# Antibody mutations against a DUF429 domain-containing protein

The target is a DUF429 domain-containing protein, possibly just one domain of it. Its site combines loops, strand and helices, mixing charged and nonpolar side chains.

Target: MPLTFIGIDPETGQNGSPTAWVDSETRDIVVQSYTADEETRAECVRTTALGHAKGIPAHETVIRIPLRMVPMLREACDAAERAQL

Starting antibody Fv: VH: QVQLQQSGPGLVKPSQTLSLTCGISGDSISTTGNSWNWLRQSPSRGLEWLGRTYYRSQWNNDYAVSMKSRITINPDTSRNQFSLQLNSVTPEDTAVYYCARKYVDTTGKDTPPEYVWGRGTLVTVSS VL: QSVLTQPPSASGTPGQRVTISCSGSSSNIGRVVVNWYQQVPGKPPKLLIYYNMYRASGVSDRFSGSKSGTSASLAISGLQSEDEADYYCEAYDFSLNGTVFGGGTKLTVL

A model of the two together, with the target as the first chain:
């Protein structure tokens, strides 16, 4: 599983940082980022799509991607699409 | 509100050590998310980031590669201050030195990455 | 020499649009956000634009930022005399393990 590095948040220092990659085989975007707090998770549950089960399944999680990472996420999306094209 | 108070001598002879101190009021030096930075500015070299210290599980330091062999930044938790030591100075180290706090939210609820600046200290390196 | 390259000066007349470029590399602007600072004489730099394109609090919408590839740009529309200042771009550099600034651009309003 080769991951192509896209970008990392240098602002959080040496002990963990939000990071984005693209899996070059599947073209999935792989993201390391902050675990959502209970307030955020509750709001996700409240605003879920109509007709879908409420709650966050055990095999899924909610993360926060800080605003400073948005350009890197855009780059990850572009890179994933380029591999497809 | 966080305020920074710089102190230290304004004249240093070549080959000596430049030492500056930055006192902190309005927050703790140990608060996660804060980073405690030294920068400098001169007409010839412009604005330069020198390094930082911060607490995340332990004290960490990051130094500019160009300064790494000569620089030390130390936190002092008992006095709520941090210091700069720059060894073996030359006239090229003449600059206005700033201490600055930058807060980076670590919960994903972003805030603008604003520096809170000290007033600056002109340090002249001259014999 | 600055890791991030800016023109040393720029000028315009009131009402015009001026742009200031910031050229970097894949070790900095190519992978991270860019911030812009305004500095008037005798004061420390003030945050103007952060994370490529967002205005700091109290900054006029005449200021805008953008990034493409390894370059960033600051634009000032409707130029006014109080815009006369030094402007710096800033980004993290992974090969230098630290924050780097451009050399600065002195903007003159004619």
């Amino acid at each position: 599983m080769p991951l192509t590095f896209i970008g990392i948040d240098p602002e959080t220092g040496q002990n963990g940082s939000p990071t984005a990659w693209v899996d070059s085989e599947t073209r999935d975007i792989v993201v390391q980022s902050y675990t959502a707090d209970e307030e955020t998770r509750a709001e996700c549950v409240r605003t879920t799509a109509l007709g879908h089960a409420k709650g966050i399944p055990a095999h899924e999680t909610v993360i926060r991607i800080p605003l400073r990472m948005v350009p890197m996420l855009r780059e990850a999306c572009d890179a994933a699409e380029r591999a497809q094209l | 509100q966080v305020q920074l108070q710089q102190s230290g001598p304004g004249l240093v002879k070549p080959s000596q050590t430049l030492s500056l101190t930055c006192g902190i009021s309005g927050d703790s030096i140990s608060t996660t998310g804060n980073s405690w930075n030294w920068l400098r500015q001169s007409p010839s070299r412009g604005l330069e980031w020198l390094g930082r210290t911060y607490y995340r599980s332990q004290w960490n330091n990051d130094y500019a590669v160009s300064m790494k062999s000569r620089i030390t930044i130390n936190p002092d938790t008992s006095r709520n201050q941090f210091s700069l030591q720059l060894n073996s100075v030359t006239p090229e180290d003449t600059a206005v030195y700033y201490c600055a706090r930058k807060y980076v939210d670590t919960t994903g609820k972003d805030t603008p990455p604003e520096y809170v600046w000290g007033r600056g200290t002109l340090v002249t390196v001259s014999s | 020499q600055s890791v991030l390259t800016q023109p040393p000066s720029a000028s315009g007349t009131p009402g015009q649009r001026v742009t200031i470029s910031c050229s970097g590399s894949s070790s900095n602007i190519g992978r991270v956000v860019v911030n812009w600072y305004q500095q008037v004489p005798g004061k420390p730099p003030k945050l103007l634009i952060y994370y490529n394109m967002y205005r700091a609090s109290g900054v006029s919408d005449r200021f805008s930022g953008s990034k493409s590839g390894t370059s960033a740009s600051l634009a000032i529309s409707g130029l006014q005399s109080e815009d006369e200042a030094d402007y710096y771009c800033e980004a993290y550099d992974f090969s230098l393990n630290g924050t780097v600034f451009g050399g600065g651009t002195k903007l003159t309003v004619l």

All structures and binding effects here are computed, not measured, and may be mistaken. Antibody residues are marked HC (heavy chain) or LC (light chain), numbered sequentially along each; unmarked residues are the target's. Each design is built from and compared with the parent, the best so far.

## Design 1: HC Val104 to Asp, HC Gly108 to Tyr

Q: What do added charge and bulk do in CDR-H3?

A: The design ranks lower, with no reliable pose. In the parent, HC Val104 rests against Glu11, which might repel an aspartate. HC Gly108 grazes Tyr34, Arg64 and Pro66, where a ring may not fit.

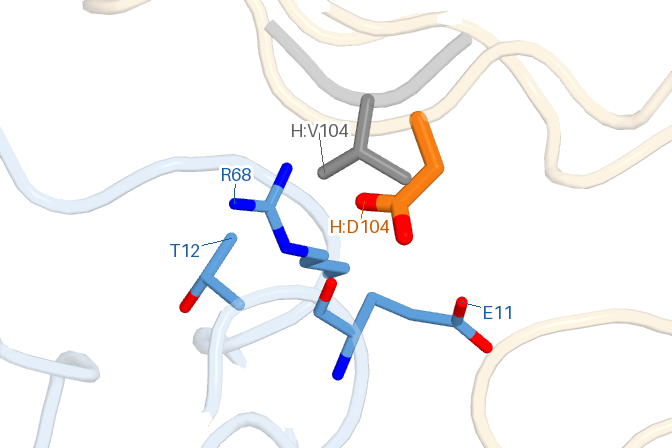
HC Val104 to Asp near Glu11 and Arg68, with old side chains gray, new ones orange and target residues blue. Only one of the repeated predictions is pictured each time, with dashes for its possible hydrogen bonds; the text counts only contacts that most of the models share.

## Design 2: HC Asp105 to Glu, LC Val33 to Arg

Q: How do longer side chains fare in CDR-H3 and CDR-L1?

A: Predicted binding is reduced, and the pose is uncertain. HC Asp105 hydrogen-bonds to Arg68 through its own backbone, which glutamate could also do. LC Val33 lies against Arg68 and Pro71, where arginine could meet repulsion.

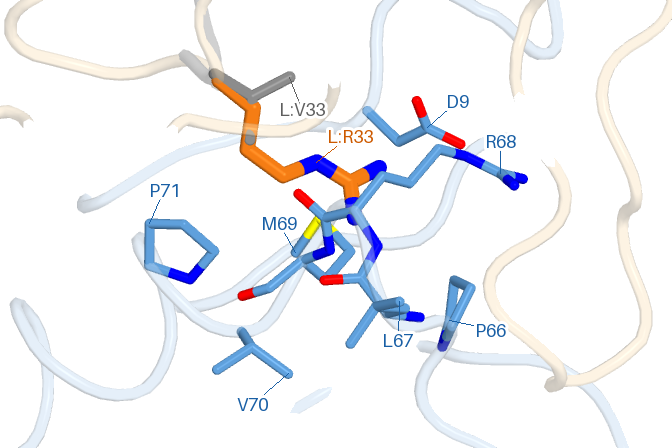
LC Val33 to Arg, overlaid on the parent's pose near Arg68 and Pro71.

## Design 3: LC Arg31 to Ala, LC Tyr54 to Phe

Q: What follows from trimming polar groups in CDR-L1 and CDR-L2?

A: The pair is predicted to be damaging and yields no dependable pose. LC Arg31 touches Phe5 in the parent, and alanine may fall short. Phenylalanine could plausibly preserve LC Tyr54's contact with Leu67.

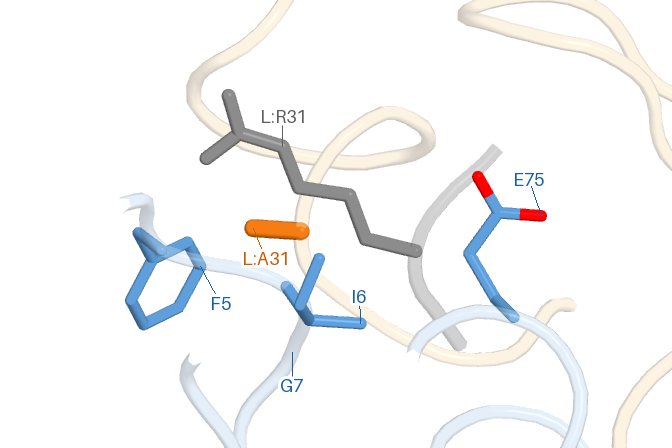
LC Arg31 to Ala near Phe5 and Ile6.

## Design 4: HC Lys109 to Arg, LC Arg31 to Tyr

Q: What if CDR-H3 swaps bases while CDR-L1 gains a ring?

A: This is a poorer predicted binder, with an unresolved pose. HC Lys109 forms salt bridges with Asp37 and Glu39, which arginine should also manage. Suspicion therefore leans toward replacing LC Arg31 beside Phe5.

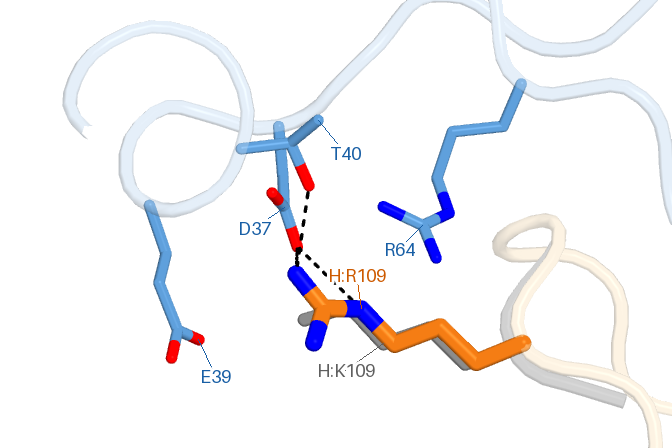
HC Lys109 to Arg near Asp37, Glu39 and Arg64.

## Design 5: HC Val104 to Lys, LC Gly30 to Arg, LC Tyr51 to Gln

Q: How does a more positive, more polar surface fare?

A: It ranks lower and cannot be placed reliably. Lysine at HC 104 might pair with Glu11, but Arg68 is also near. Glutamine removes the CDR-L2 ring lying against Leu67 and Arg68, while LC Gly30 has no consistent contact to lose.

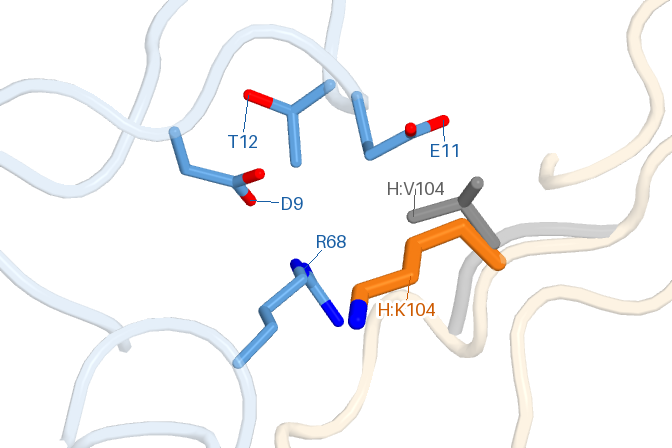
HC Val104 to Lys, overlaid on the parent's pose near Glu11 and Arg68.

## Design 6: HC Val104 to Trp, HC Thr107 to Trp

Q: What do two tryptophans do in CDR-H3?

A: They are predicted to impair binding, leaving no trustworthy pose. They replace small residues touching Glu11 (HC Val104) and skimming Tyr34 and Arg64 (HC Thr107), so crowding is possible.

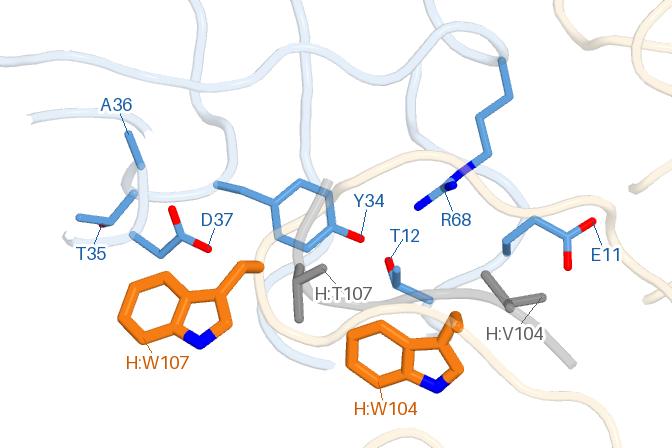
HC Val104 to Trp and HC Thr107 to Trp near Glu11 and Tyr34.

## Design 7: HC Lys109 to Arg, HC Asp110 to Ser

Q: What happens when these CDR-H3 neighbors change together?

A: Predicted binding is improved, and this becomes the parent. HC Arg109 keeps the Asp37 and Glu39 salt bridges, still lies against the like-charged Arg64, and adds a hydrogen bond to Thr40. HC Ser110 trades aspartate's bonds to Arg68 and packing against Pro66 and Leu67 for a hydrogen bond to Leu67's backbone. Arginine's broader bonding head may help, but neither mutation is tested alone.

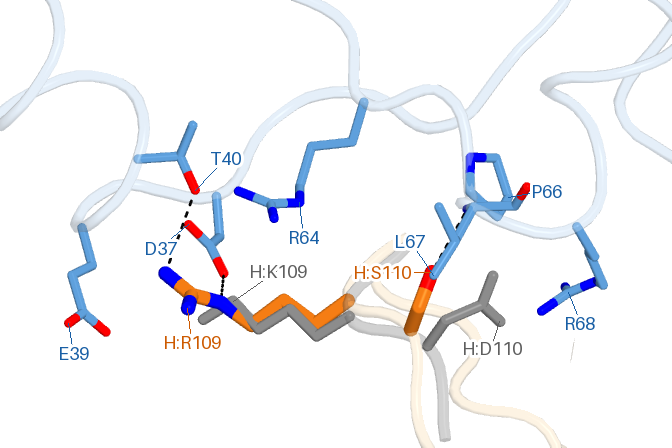
HC Lys109 to Arg and HC Asp110 to Ser near Asp37, Glu39, Thr40 and Leu67.

## Design 8: HC Arg56 to Lys, LC Asn52 to Asp

Q: How do conservative swaps in CDR-H2 and CDR-L2 fare?

A: The design ranks higher, and both mutations carry forward. HC Arg56 bonds to the backbones of Thr12, Asn15 and Gly16. Lysine reaches those of Thr12, Gln14 and Gly16 and packs against Gln14 and Asn15, so its compact tip may suit this loop. LC 52 only brushes Pro71 either way, and its share is unknown.

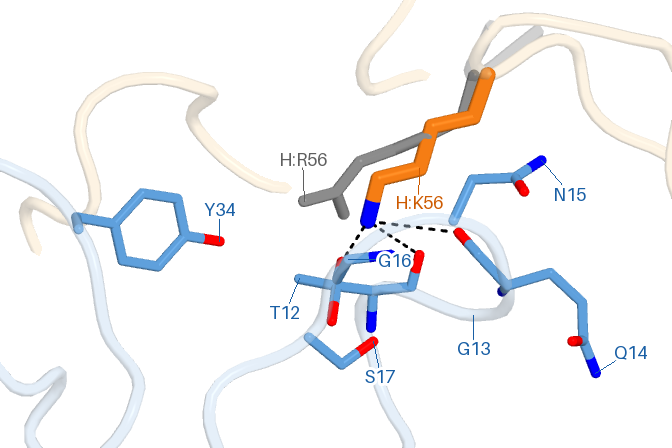
HC Arg56 to Lys beside the loop from Thr12 to Ser17.

## Design 9: LC Arg31 to Trp, LC Tyr51 to Trp

Q: What do larger rings do in CDR-L1 and CDR-L2?

A: Predicted binding is sharply reduced, with no credible pose. In this parent LC Arg31 only skims Ile6, Pro71 and Met72, while LC Tyr51 sits against Leu67 and Arg68. Either tryptophan could be too bulky.

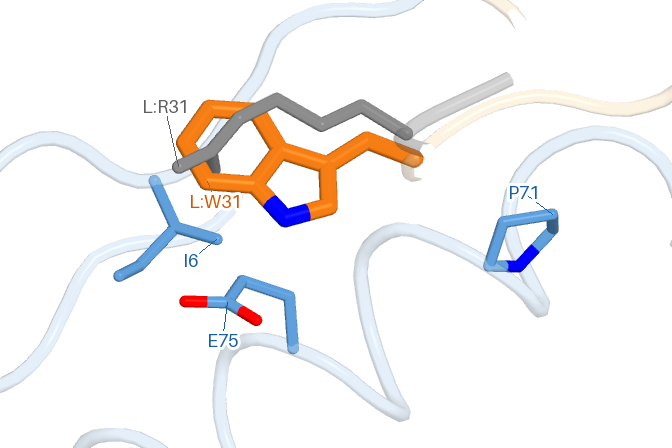
LC Arg31 to Trp, overlaid on the parent's pose near Ile6, Pro71 and Glu75.

## Design 10: HC Thr107 to Ser, HC Tyr115 to Val, LC Ala56 to Leu

Q: What comes of mutating peripheral positions in CDR-H3 and CDR-L2?

A: The trio is predicted to be advantageous and forms the new parent. HC 107 still grazes Tyr34 but no longer Arg64; the other two make no lasting contact before or after. Elsewhere, HC Lys56 gains a hydrogen bond to Ser17, HC Lys102 packs against Glu11, and HC Val104 against Arg68. The mutations' own contacts do not explain the gain, which may be indirect.

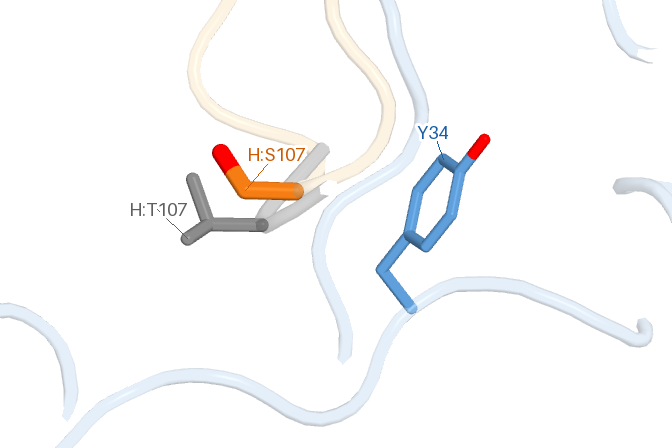
HC Thr107 to Ser near Tyr34.

## Design 11: HC Arg52 to Lys, LC Arg31 to Gln

Q: What if CDR-H2 and CDR-L1 each exchange an arginine?

A: The design ranks far lower. LC Arg31 in the current parent bonds to the backbones of Ile6 and Met72 and forms a salt bridge with Glu75; neutral glutamine makes only glancing contact. HC 52 loses its hydrogen bond to Pro10's backbone, and HC Lys56 loses several loop contacts.

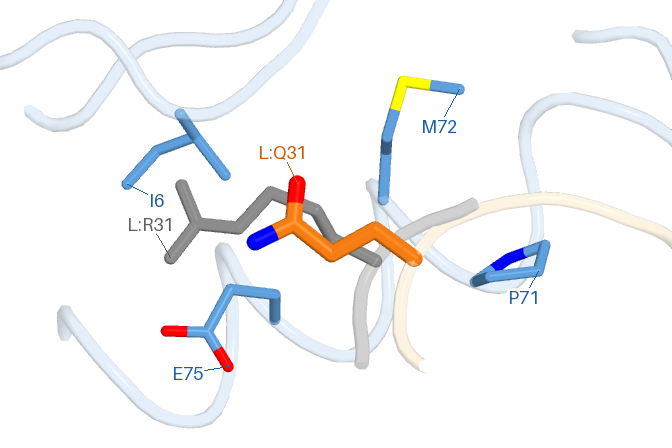
LC Arg31 to Gln near Ile6, Met72 and Glu75.

## Design 12: HC Val104 to Asp, LC Arg31 to Val

Q: What about an acid in CDR-H3 with a small nonpolar residue in CDR-L1?

A: This is a much poorer predicted binder. HC Asp104 exchanges packing against Glu11 and Arg68 for a salt bridge with Arg68, but sits near the like-charged Asp9. LC Val31 touches Glu75 without arginine's polar bonds, and HC Lys56 again sheds contacts. These costs apparently outweigh the new bridge.

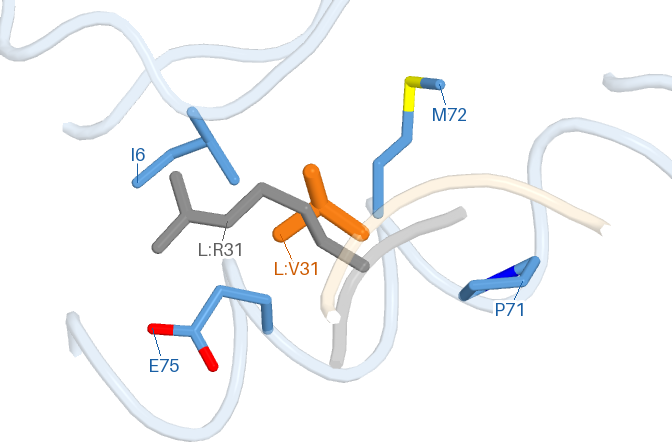
LC Arg31 to Val near Ile6 and Glu75.

## Design 13: HC Lys56 to Thr, HC Asn60 to Asp

Q: How does a less positive CDR-H2 fare?

A: It is predicted to impair binding severely. Lysine's network along Thr12 to Ser17 shrinks to one hydrogen bond with Asn15, probably because threonine lacks the reach and charge. HC Asp60 still touches Gln14 but loses asparagine's bond to Asn15, although HC Ser57 gains one.

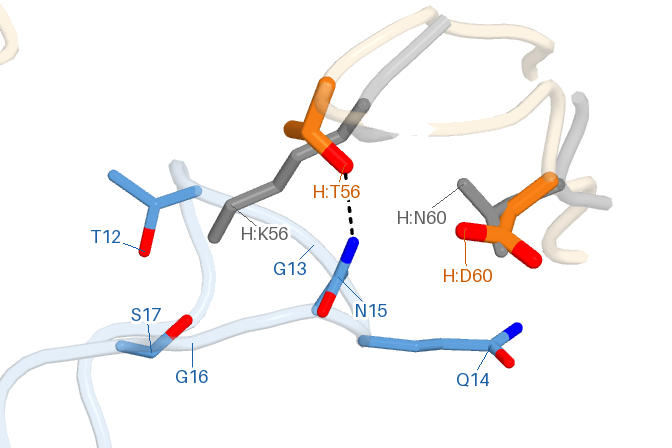
HC Lys56 to Thr and HC Asn60 to Asp near Gln14 and Asn15.

## Design 14: HC Arg52 to Lys, HC Tyr54 to Phe

Q: What do these like-for-like swaps do in CDR-H2?

A: Predicted binding is reduced. This time HC Lys52 keeps the bond to Pro10's backbone. HC Phe54 still covers Gly13 but lacks the hydroxyl to bond with Gln14's backbone, a plausible though unisolated cause.

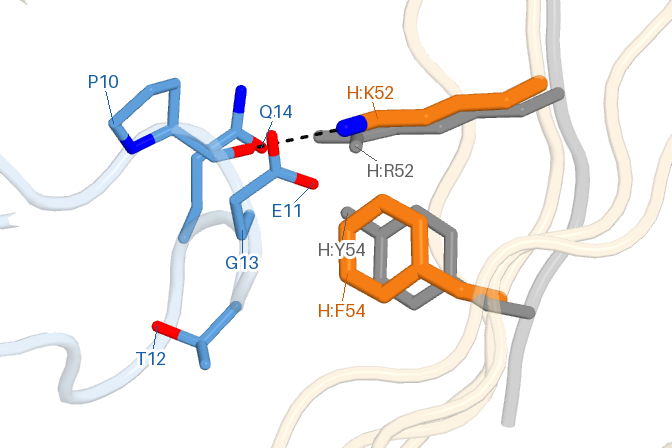
HC Arg52 to Lys and HC Tyr54 to Phe near Pro10, Gly13 and Gln14.

## Design 15: LC Arg31 to Lys, LC Tyr51 to Phe

Q: What if CDR-L1 keeps its charge and CDR-L2 its ring?

A: The design ranks lower. LC Lys31 retains the Ile6 bond and Glu75 salt bridge but now merely packs against Met72. LC Phe51 still meets Leu67 and Arg68, while LC Phe94 shifts from Gly7 to Pro10. These small differences give no clear explanation.

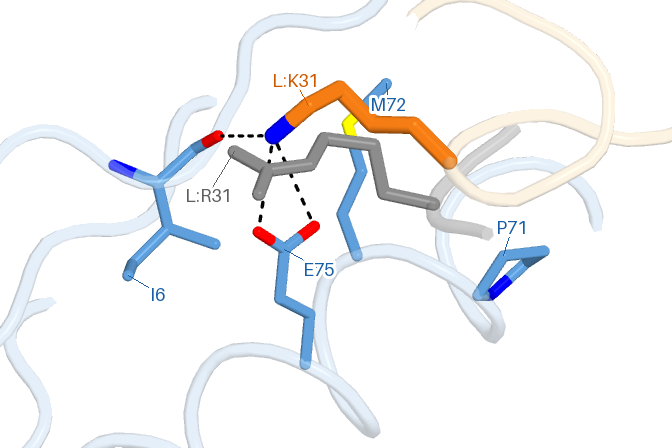
LC Arg31 to Lys near Ile6, Met72 and Glu75.

## Design 16: LC Tyr92 to Asn, LC Phe94 to Tyr

Q: How does a more polar CDR-L3 fare?

A: The mutations are predicted to be damaging. LC Asn92 stays against Pro10 and adds a hydrogen bond to Glu11. However, LC Tyr94 just brushes Ile8, whereas phenylalanine packs against Gly7, Ile8 and Met72. This nonpolar patch may disfavor a hydroxyl.

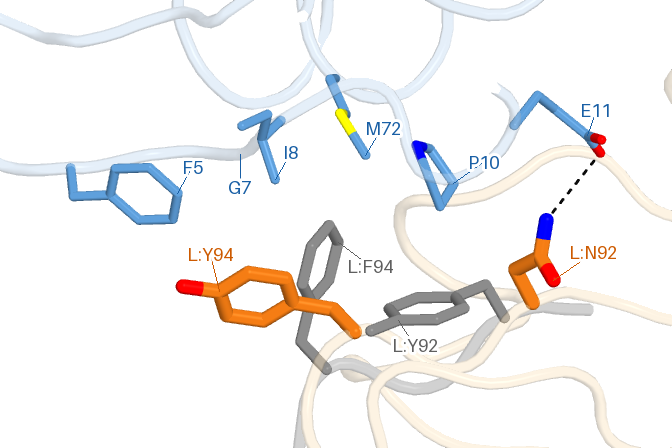
LC Tyr92 to Asn and LC Phe94 to Tyr near Ile8, Pro10, Glu11 and Met72.

## Design 17: HC Arg52 to Asn, HC Asp105 to Gln, LC Arg31 to Trp

Q: What follows from neutralizing charges in CDR-H2, CDR-H3 and CDR-L1?

A: Predicted binding is greatly reduced. The shorter HC Asn52 misses Pro10, and LC Trp31 touches Glu75 without arginine's polar bonds. HC Gln105 keeps its backbone bond to Arg68. Elsewhere HC Arg109 loses both salt bridges, which a new bond from HC Thr106 to Tyr34 apparently cannot offset.

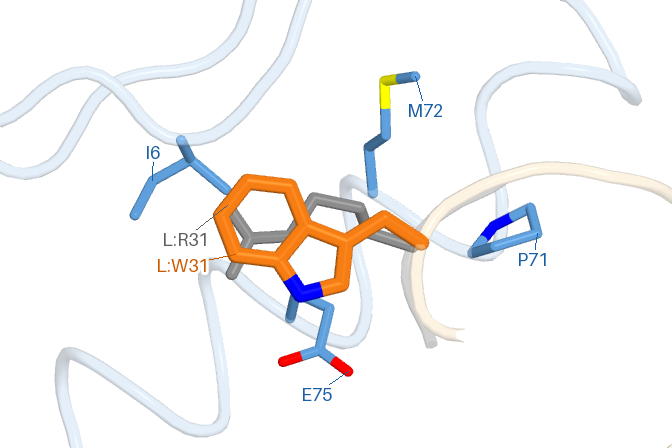
LC Arg31 to Trp near Ile6, Met72 and Glu75.

## What the target wants

Design 10, which also carries the mutations of designs 7 and 8, is the best overall. It ranks far higher than the start, with a moderately confident predicted interface.

Final design: VH: QVQLQQSGPGLVKPSQTLSLTCGISGDSISTTGNSWNWLRQSPSRGLEWLGRTYYKSQWNNDYAVSMKSRITINPDTSRNQFSLQLNSVTPEDTAVYYCARKYVDTSGRSTPPEVVWGRGTLVTVSS VL: QSVLTQPPSASGTPGQRVTISCSGSSSNIGRVVVNWYQQVPGKPPKLLIYYDMYRLSGVSDRFSGSKSGTSASLAISGLQSEDEADYYCEAYDFSLNGTVFGGGTKLTVL

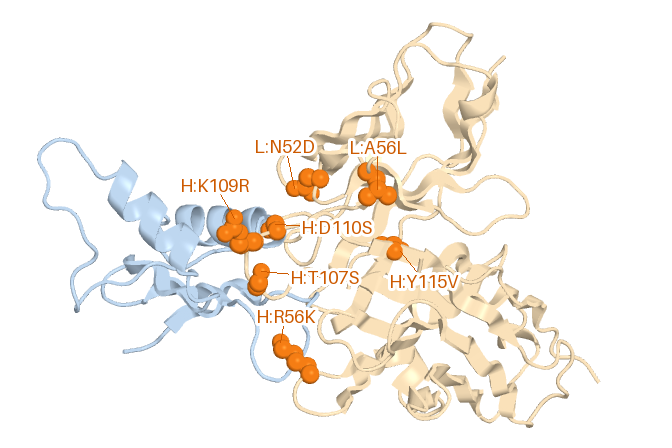
The whole final complex, target pale blue and antibody pale orange, with side chains differing from the start as orange spheres.

Because mutations always come in groups, single-position preferences are inferences. The predictions favor long, basic side chains facing the target's acids: HC Arg109 at Asp37 and Glu39, HC Lys102 at Glu11, and LC Arg31 at Glu75. For the loop from Pro10 to Ser17, they favor hydrogen-bond donors: HC Arg52, HC Tyr54, HC Lys56 and HC Asn60.

Around Leu67 and Arg68, they favor compact residues (HC Val104, HC Ser110, LC Val33) alongside the rings of LC Tyr51 and LC Tyr54. LC Tyr92 covers Pro10, and nonpolar LC Phe94 covers Ile8 and Met72.

The predictions argue against replacing LC Arg31, shortening HC Lys56, putting charge or bulk at HC 104, adding tryptophans at the positions tried, or trading CDR-L3 packing for polarity.